The target is a metallo-beta-lactamase domain-containing protein from Phocaeicola vulgatus.

Target sequence: MHAILNTFKSGVGDCVFMRLIKDDATFSIMIDCGKYTPEINLFIKEKLHKHIDLLIVTHIDDDHINGVCEMLIAMPEITIGKIFYNCYQLLSGEGAF

Starting nanobody, numbered sequentially along the chain: QVQLQESGGGTVQPGGSLKLSCSAAPEITGRIRKMGWFRQAPGQEREFVAGITLADGDTYYADSVKGRFTISRDNAMNAVYLQMNSVKAEDTAVYYCAALDTYLSFREEGNYAYWGQGTQVTVSS

Here is the predicted structure of the unmutated complex.
């Protein structure tokens, strides 16, 4: 198994992707996104094929979540497996996403 | 509604050839990422046969069929095929088409979101 890390910097807040690859399987992770750019849009289309297995939002401020919101508007066909974020507010929300 | 439909099953002589087809319903074509074939002989557990990643066409095969079977896709028709060549008696089984809506492993039945109803292949003289 190996991992590929891609970090997109914008000065507003980074957008981080990781792909865990083993044999025929790929597990994709997105961690935060301050700003959604055409470069990130192309990456998701061509490398992730519009699918993210795990979306992690470490904080709900603009520097971490704004690009995620922009992504969902710009690419409504995207599929997302699970979403984790600062979960002290989601006592009953685990597995509900 | 049937989300995956297999066709092309039947009887074939040992050493012969047969081509199976699987079509995906329009409702799921935008979500499926990988497709595969499984088979189940009487009294046996269902086993992985072949798989294809729809985006890039990469293929994967069980060792028992490598060199004899070929999986392929037709993106225009939203279909995948299993070309079975040099068939043997042990290839007799019900063949199931299945599809993943993730990029997880082909080999794990639990990763598949959609299953066809199966088509019988019988290898006999």
């Amino acid at each position: 198994m190996h991992a590929i890390l891609n970090t997109f910097k914008s000065g507003v807040g980074d957008c981080v992707f990781m792909r865990l690859i083993k044999d025929d399987a790929t597990f994709s992770i997105m961690i935060d996104c301050g700003k959604y750019t055409p470069e990130i849009n192309l990456f998701i289309k061509e490398k992730l094929h519009k699918h993210i297995d795990l979306l992690i939002v470490t904080h709900i401020d603009d520097d971490h979540i704004n690009g995620v919101c922009e992504m969902l508007i710009a690419m409504p066909e995207i599929t997302i497996g699970k979403i984790f974020y600062n979960c002290y507010q989601l006592l009953s929300g685990e597995g509900a996403f | 509604q049937v989300q995956l439909q297999e066709s092309g099953g039947g009887t074939v002589q040992p050493g012969g050839s047969l081509k199976l087809s699987c079509s995906a319903a329009p409702e799921i074509t935008g979500r499926i990422r990988k497709m595969g074939w499984f088979r189940q002989a009487p009294g046996q557990e269902r086993e992985f046969v072949a798989g294809i990643t729809l985006a890039d066409g990469d293929t994967y095969y069980a060792d028992s069929v490598k060199g004899r079977f070929t999986i392929s896709r037709d993106n225009a028709m939203n279909a995948v095929y299993l070309q079975m060549n040099s068939v043997k008696a042990e290839d007799t089984a019900v063949y199931y088409c299945a599809a993943l809506d993730t990029y997880l492993s082909f080999r794990e039945e639990g990763n598949y979101a959609y299953w066809g109803q199966g088509t019988q292949v019988t290898v006999s003289s």

All structures and binding outcomes described here are computational predictions, not measurements.

## Trial 1

With R33K, Y103L and S105H, the nanobody is expected to be a much weaker binder than the starting design. No reliable complex is predicted. Originally, R33 in CDR1 hydrogen-bonds to target T79 and S105 in CDR3 to target D24. Y103 pairs its backbone with target T26 and rests against target T26, H49 and H51. Any of the three changes could be responsible.

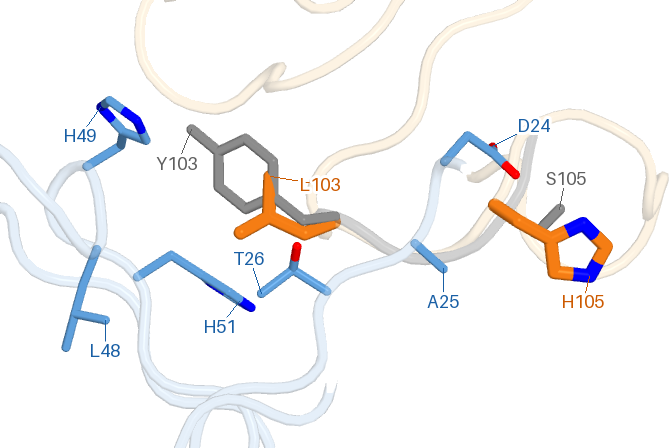
Y103L and S105H overlaid on the earlier pose near target D24, T26, H49 and H51, with old side chains gray, new ones orange and target residues blue. Here and below, any dashes link polar atoms that lie close in one sampled model; the text counts only contacts that most of the models share.

## Trial 2

Y60L with F106L is expected to bind about as well as the start, which remains the running best. Both rings, in CDR2 and CDR3 respectively, lie against target D24. The leucines give up that close contact, but residue 106 keeps its backbone hydrogen bond to D24, suggesting that neither ring is essential.

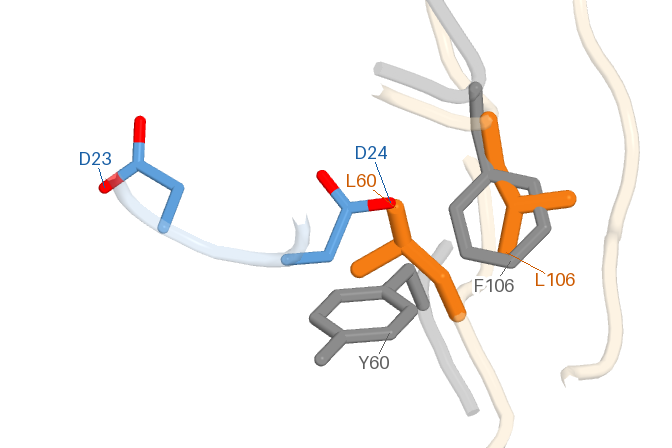
Y60L and F106L beside target D23 and D24.

## Trial 3

A55N, Y60K and F106K give what is expected to be a far weaker binder. In the running best, A55 in CDR2 sits against target H49 and the two rings against target D24; the variant cannot be placed reliably. Lysines near an aspartate look attractive, but their charge evidently does not rescue this combination.

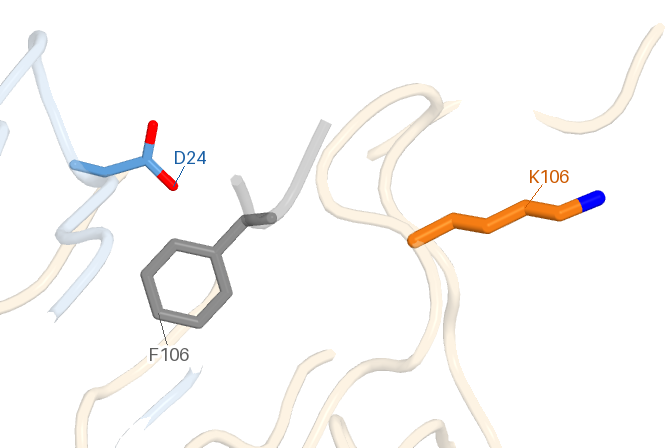
F106K overlaid on the earlier pose at target D24.

## Trial 4

The variant with K34V and Y103D is expected to be a much weaker binder, with no credible docked structure. Valine cannot reproduce the salt bridge and hydrogen bond that K34 in CDR1 makes with target D24. Aspartate replaces the broad ring that meets target H49 and H51 with a small charged group. Either loss could matter.

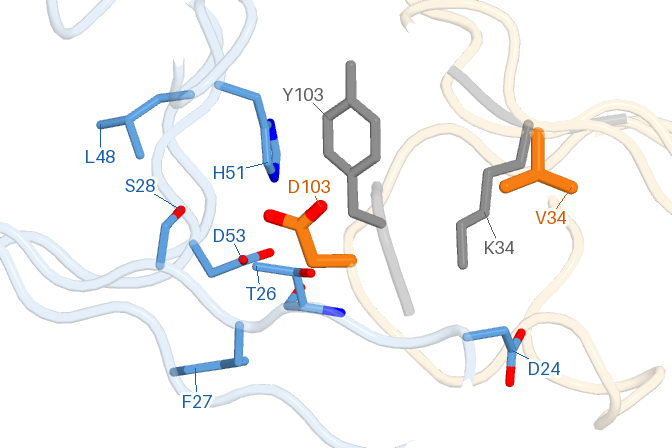
K34V and Y103D overlaid on the earlier pose near target D24, T26, H51 and D53.

## Trial 5

L104W is expected to make a stronger binder and becomes the running best. The CDR3 leucine only grazes target residues D24 to F27. Tryptophan settles against target F27 and D53 and hydrogen-bonds to D53. Its indole offers both a wide nonpolar face and an NH donor, which probably suits this pairing of an aromatic and an acidic residue.

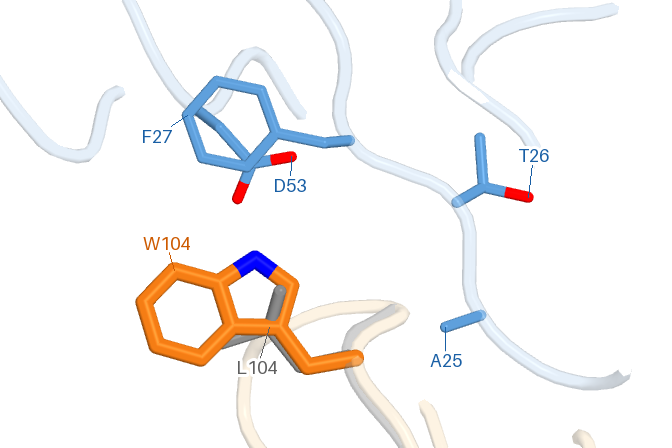
L104W beside target A25, T26, F27 and D53.

## Trial 6

Adding Y60N and D101E yields a design expected to be a stronger binder still, and both mutations are carried forward. The contacts do not explain the gain. N60 has less contact with target D24 than tyrosine had, CDR3 residue 101 only skims target H51 either way, and binder K34 loses its salt bridge to D24.

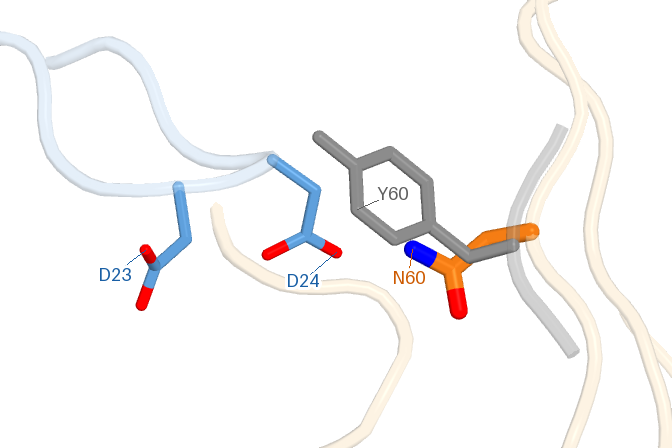
Y60N near target D23 and D24.

## Trial 7

R33Y, E101F and F106L together are expected to produce a far weaker binder than the running best. No dependable pose emerges. The mutations remove R33, now hydrogen-bonded to target T79 and the K50 backbone, and put a ring in place of the acid near target H51. F106L was tolerated in trial 2, so suspicion falls more on the new aromatics.

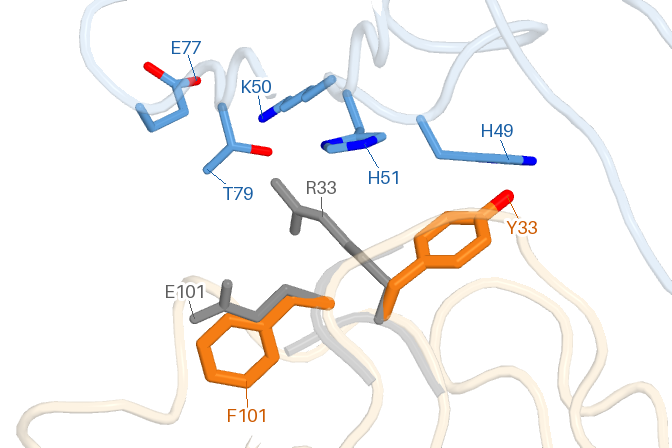
R33Y and E101F overlaid on the earlier pose near target K50, H51 and T79.

## Trial 8

R33H alone is expected to leave binding essentially unchanged and is not adopted here. Histidine keeps the hydrogen bond to target T79 and trades the one to the target K50 backbone for contact with target H51. Arginine's length and charge therefore seem unnecessary.

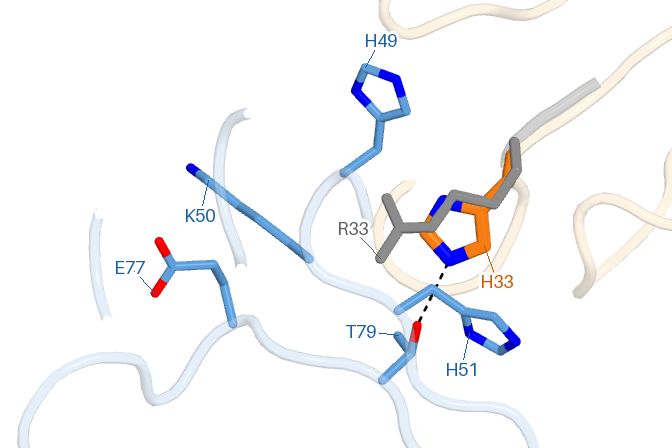
R33H among target K50, H51 and T79.

## Trial 9

Pairing R33H with D56S is also expected to give a comparable binder, so the running best stands. H33 again meets target H51 and T79, while CDR2 residue 56 stays clear of the target as either aspartate or serine. Binder K34 regains its salt bridge to target D24 without evident benefit.

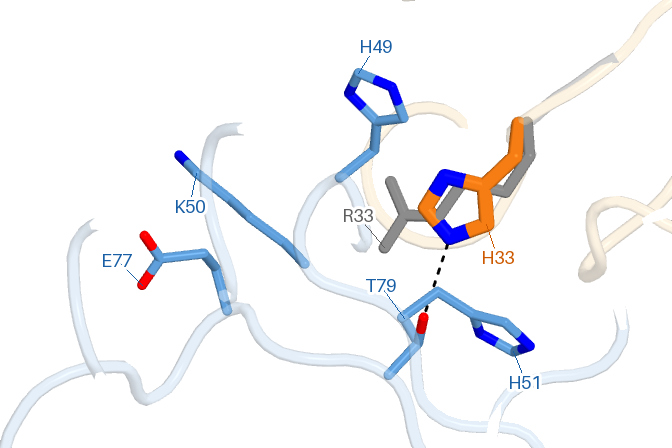
R33H near target H49, H51 and T79.

## Trial 10

E101L is expected to make the nanobody a weaker binder. Both side chains only brush target H51, and binder R31 even gains contact with target T79, so the interface does not account for the drop. An acidic or polar residue here may help CDR3 hold its shape.

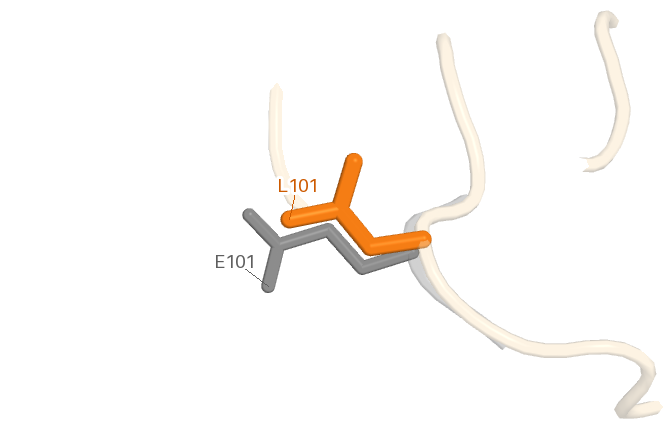
E101L, with no target residue close enough to be drawn.

## Trial 11

With W104H and F106H, the design is expected to be a far weaker binder, and its placement becomes uncertain. Histidine can donate a hydrogen bond but offers much less surface than W104 presents to target F27 and D53. It also makes residue 106, beside target D24, more polar. The two effects cannot be separated.

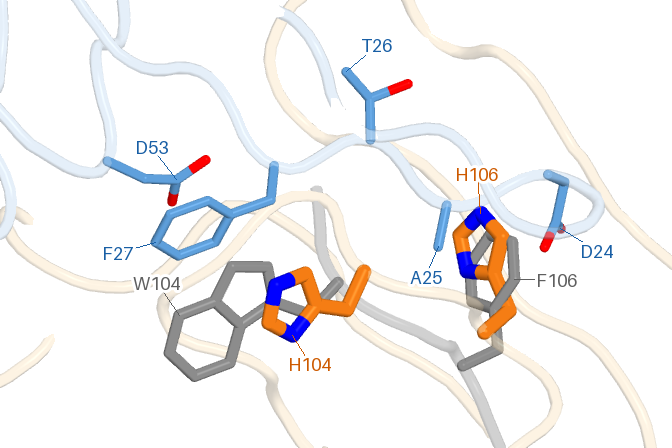
W104H and F106H near target D24, F27 and D53.

## Trial 12

A much weaker binder is expected from N60T and Y103K, for which no trustworthy complex is found. N60 is only marginally in contact with target D24, whereas Y103 pairs with the target T26 backbone and leans on target H49 and H51. Exchanging that ring for a flexible, charged chain is the likelier cause.

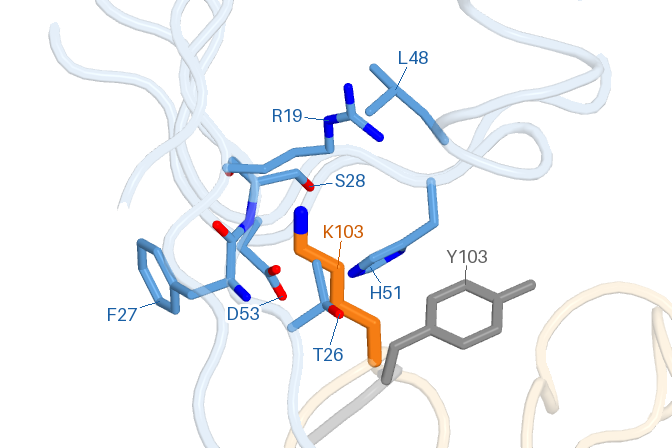
Y103K overlaid on the earlier pose near target T26, L48, H51 and D53.

## Trial 13

The N60Y and W104A variant is expected to be a weaker binder. Y60 again rests on target D24, and binder Y103 gains contact with target T26, but alanine reaches neither target F27 nor D53. Given trial 5, losing the indole probably outweighs those gains.

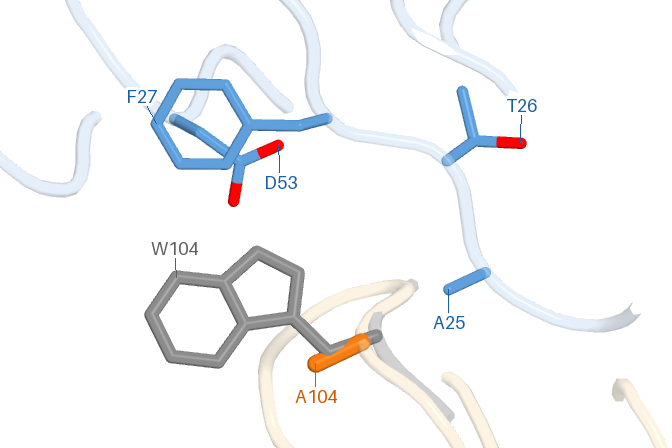
W104A beside target A25, T26, F27 and D53.

## Trial 14

N60H, E101A and T102Y are expected to give a far weaker binder, without a reliable pose. The original residues are all peripheral: N60 near target D24, E101 near target H51, and T102 in CDR3 near target H51 and D53. Losing the acid echoes trial 10, and tyrosine may be too bulky at 102.

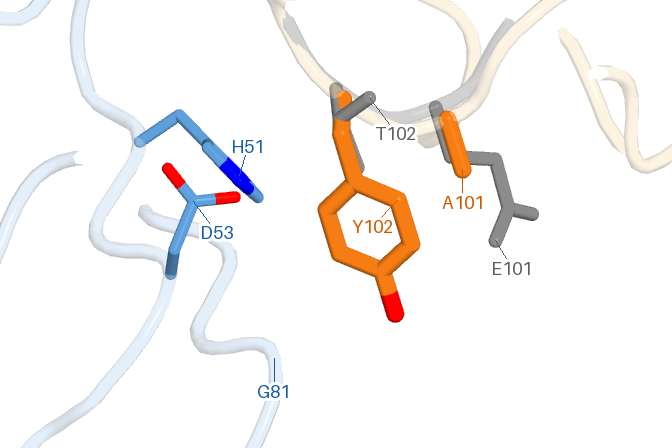
E101A and T102Y near target H51, D53 and G81.

## Trial 15

L100M is expected to be neither a stronger nor a weaker binder and is not kept. Neither side chain at this CDR3 position makes lasting contact with the target. Binder S105 loses its hydrogen bond to target D24, suggesting that this bond alone is dispensable.

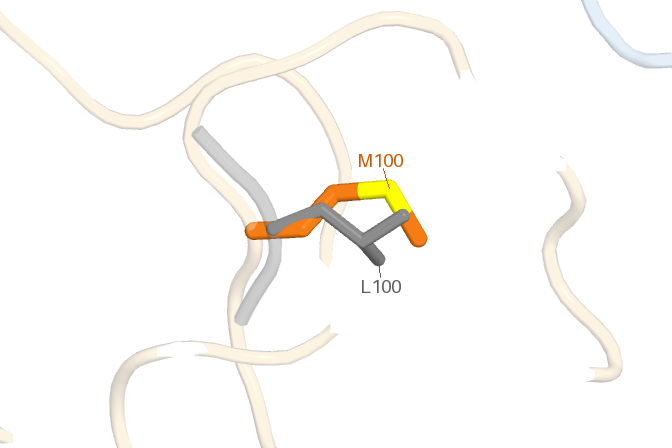
L100M, with no target residue within drawing range.

## Trial 16

With R33L and R107Y, expected binding is about level with the running best, which stays in place. L33 lies against target H51 but gives up the hydrogen bonds to target K50 and T79. In CDR3, Y107 makes closer contact with target D24 than arginine did, and binder K34 recovers its salt bridge there. Gains and losses may cancel.

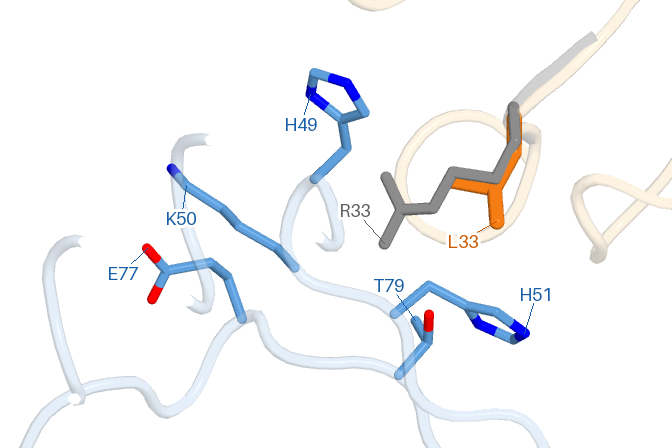
R33L near target K50, H51 and T79.

## Trial 17

G30W, T102Y and S105E make a design expected to be a much weaker binder, with no convincing docked structure. Large rings replace small residues at the edge of the interface, G30 in CDR1 near target T79 and T102 near target H51 and D53. Glutamate also brings negative charge to where S105 hydrogen-bonds with target D24. Crowding and repulsion are both plausible.

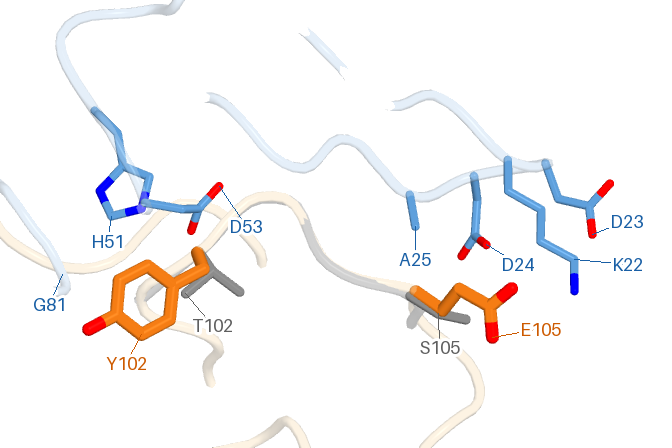
T102Y and S105E overlaid on the earlier pose near target D24, H51 and D53.

## Trial 18

Combining R33H, N60Y and T102N is expected to give a stronger binder, which becomes the running best. H33 contacts target H51 and hydrogen-bonds to target T79, N102 sits closer against H51 than threonine did, and Y60 only grazes target D24. R33H alone made no difference, so fuller coverage of H51 with N102 is a plausible explanation, though no variant isolates it.

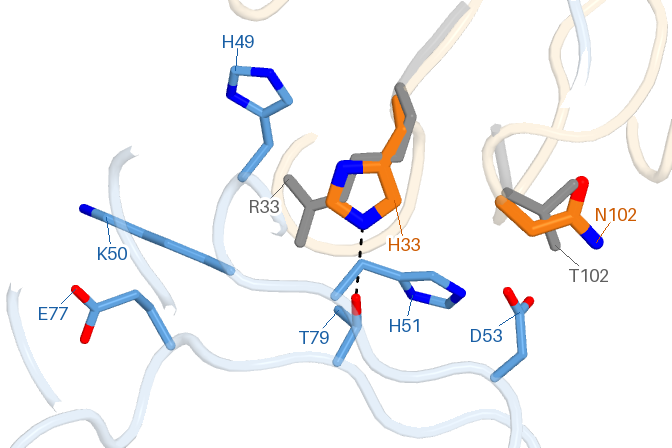
R33H and T102N around target H51, D53 and T79.

## Trial 19

Y103W with S105D is expected to be a far weaker binder and has no dependable pose. In the running best, Y103 fits against target H49 and H51 and hydrogen-bonds to the H49 and T26 backbones. Tryptophan lacks the hydroxyl and may not fit, while aspartate puts a like charge beside target D24, the partner of S105.

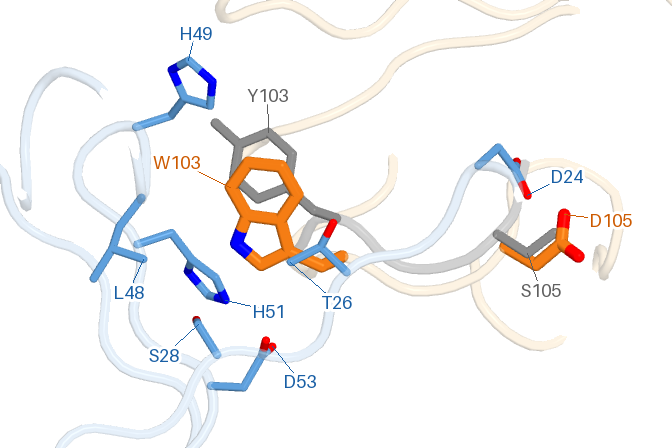
Y103W and S105D overlaid on the earlier pose near target D24, T26, H49 and H51.

## The final design

The best design overall comes from trial 18. It carries R33H, D101E, T102N and L104W, with residue 60 back to tyrosine. It is expected to be a much stronger binder than the start, although its interface is predicted with only moderate confidence.

Final sequence: QVQLQESGGGTVQPGGSLKLSCSAAPEITGRIHKMGWFRQAPGQEREFVAGITLADGDTYYADSVKGRFTISRDNAMNAVYLQMNSVKAEDTAVYYCAALENYWSFREEGNYAYWGQGTQVTVSS

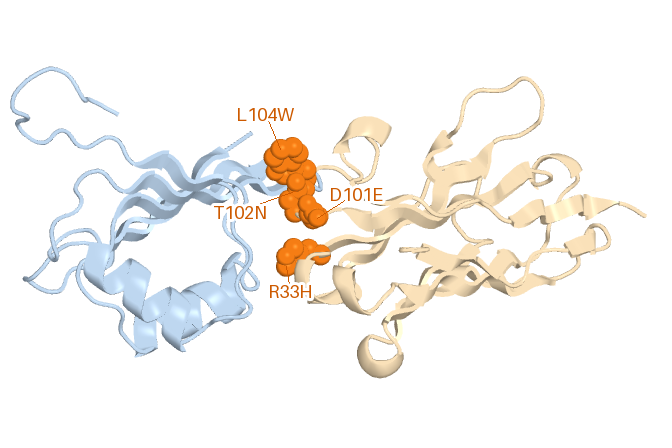
The final complex, with the target pale blue, the binder pale orange and side chains that differ from the start as orange spheres.

## What the target wants

The predictions favor a CDR3 that pairs with the target strand at T26 and engages the loops on either side. The clearest preference is tryptophan at binder position 104, covering target F27 and hydrogen-bonding to target D53. They also favor keeping Y103 against target H49 and H51. Every replacement there fared badly, though always alongside other mutations.

Around target H51, the favored binder has a compact polar residue at 102, glutamate rather than leucine at 101, and A55 against neighboring H49. Position 33 accepts arginine or histidine, which both reach target T79, or leucine in company with Y107.

At target D24, the favored arrangement keeps hydrogen bonds from binder K34, S105 and the backbone of residue 106, where phenylalanine or leucine serves. The K34 salt bridge appears optional, and position 60 is fairly permissive.

On the evidence of combined mutations, the predictions argue against acidic or bulky residues at 105, tyrosine at 102, and lysine or histidine at 106.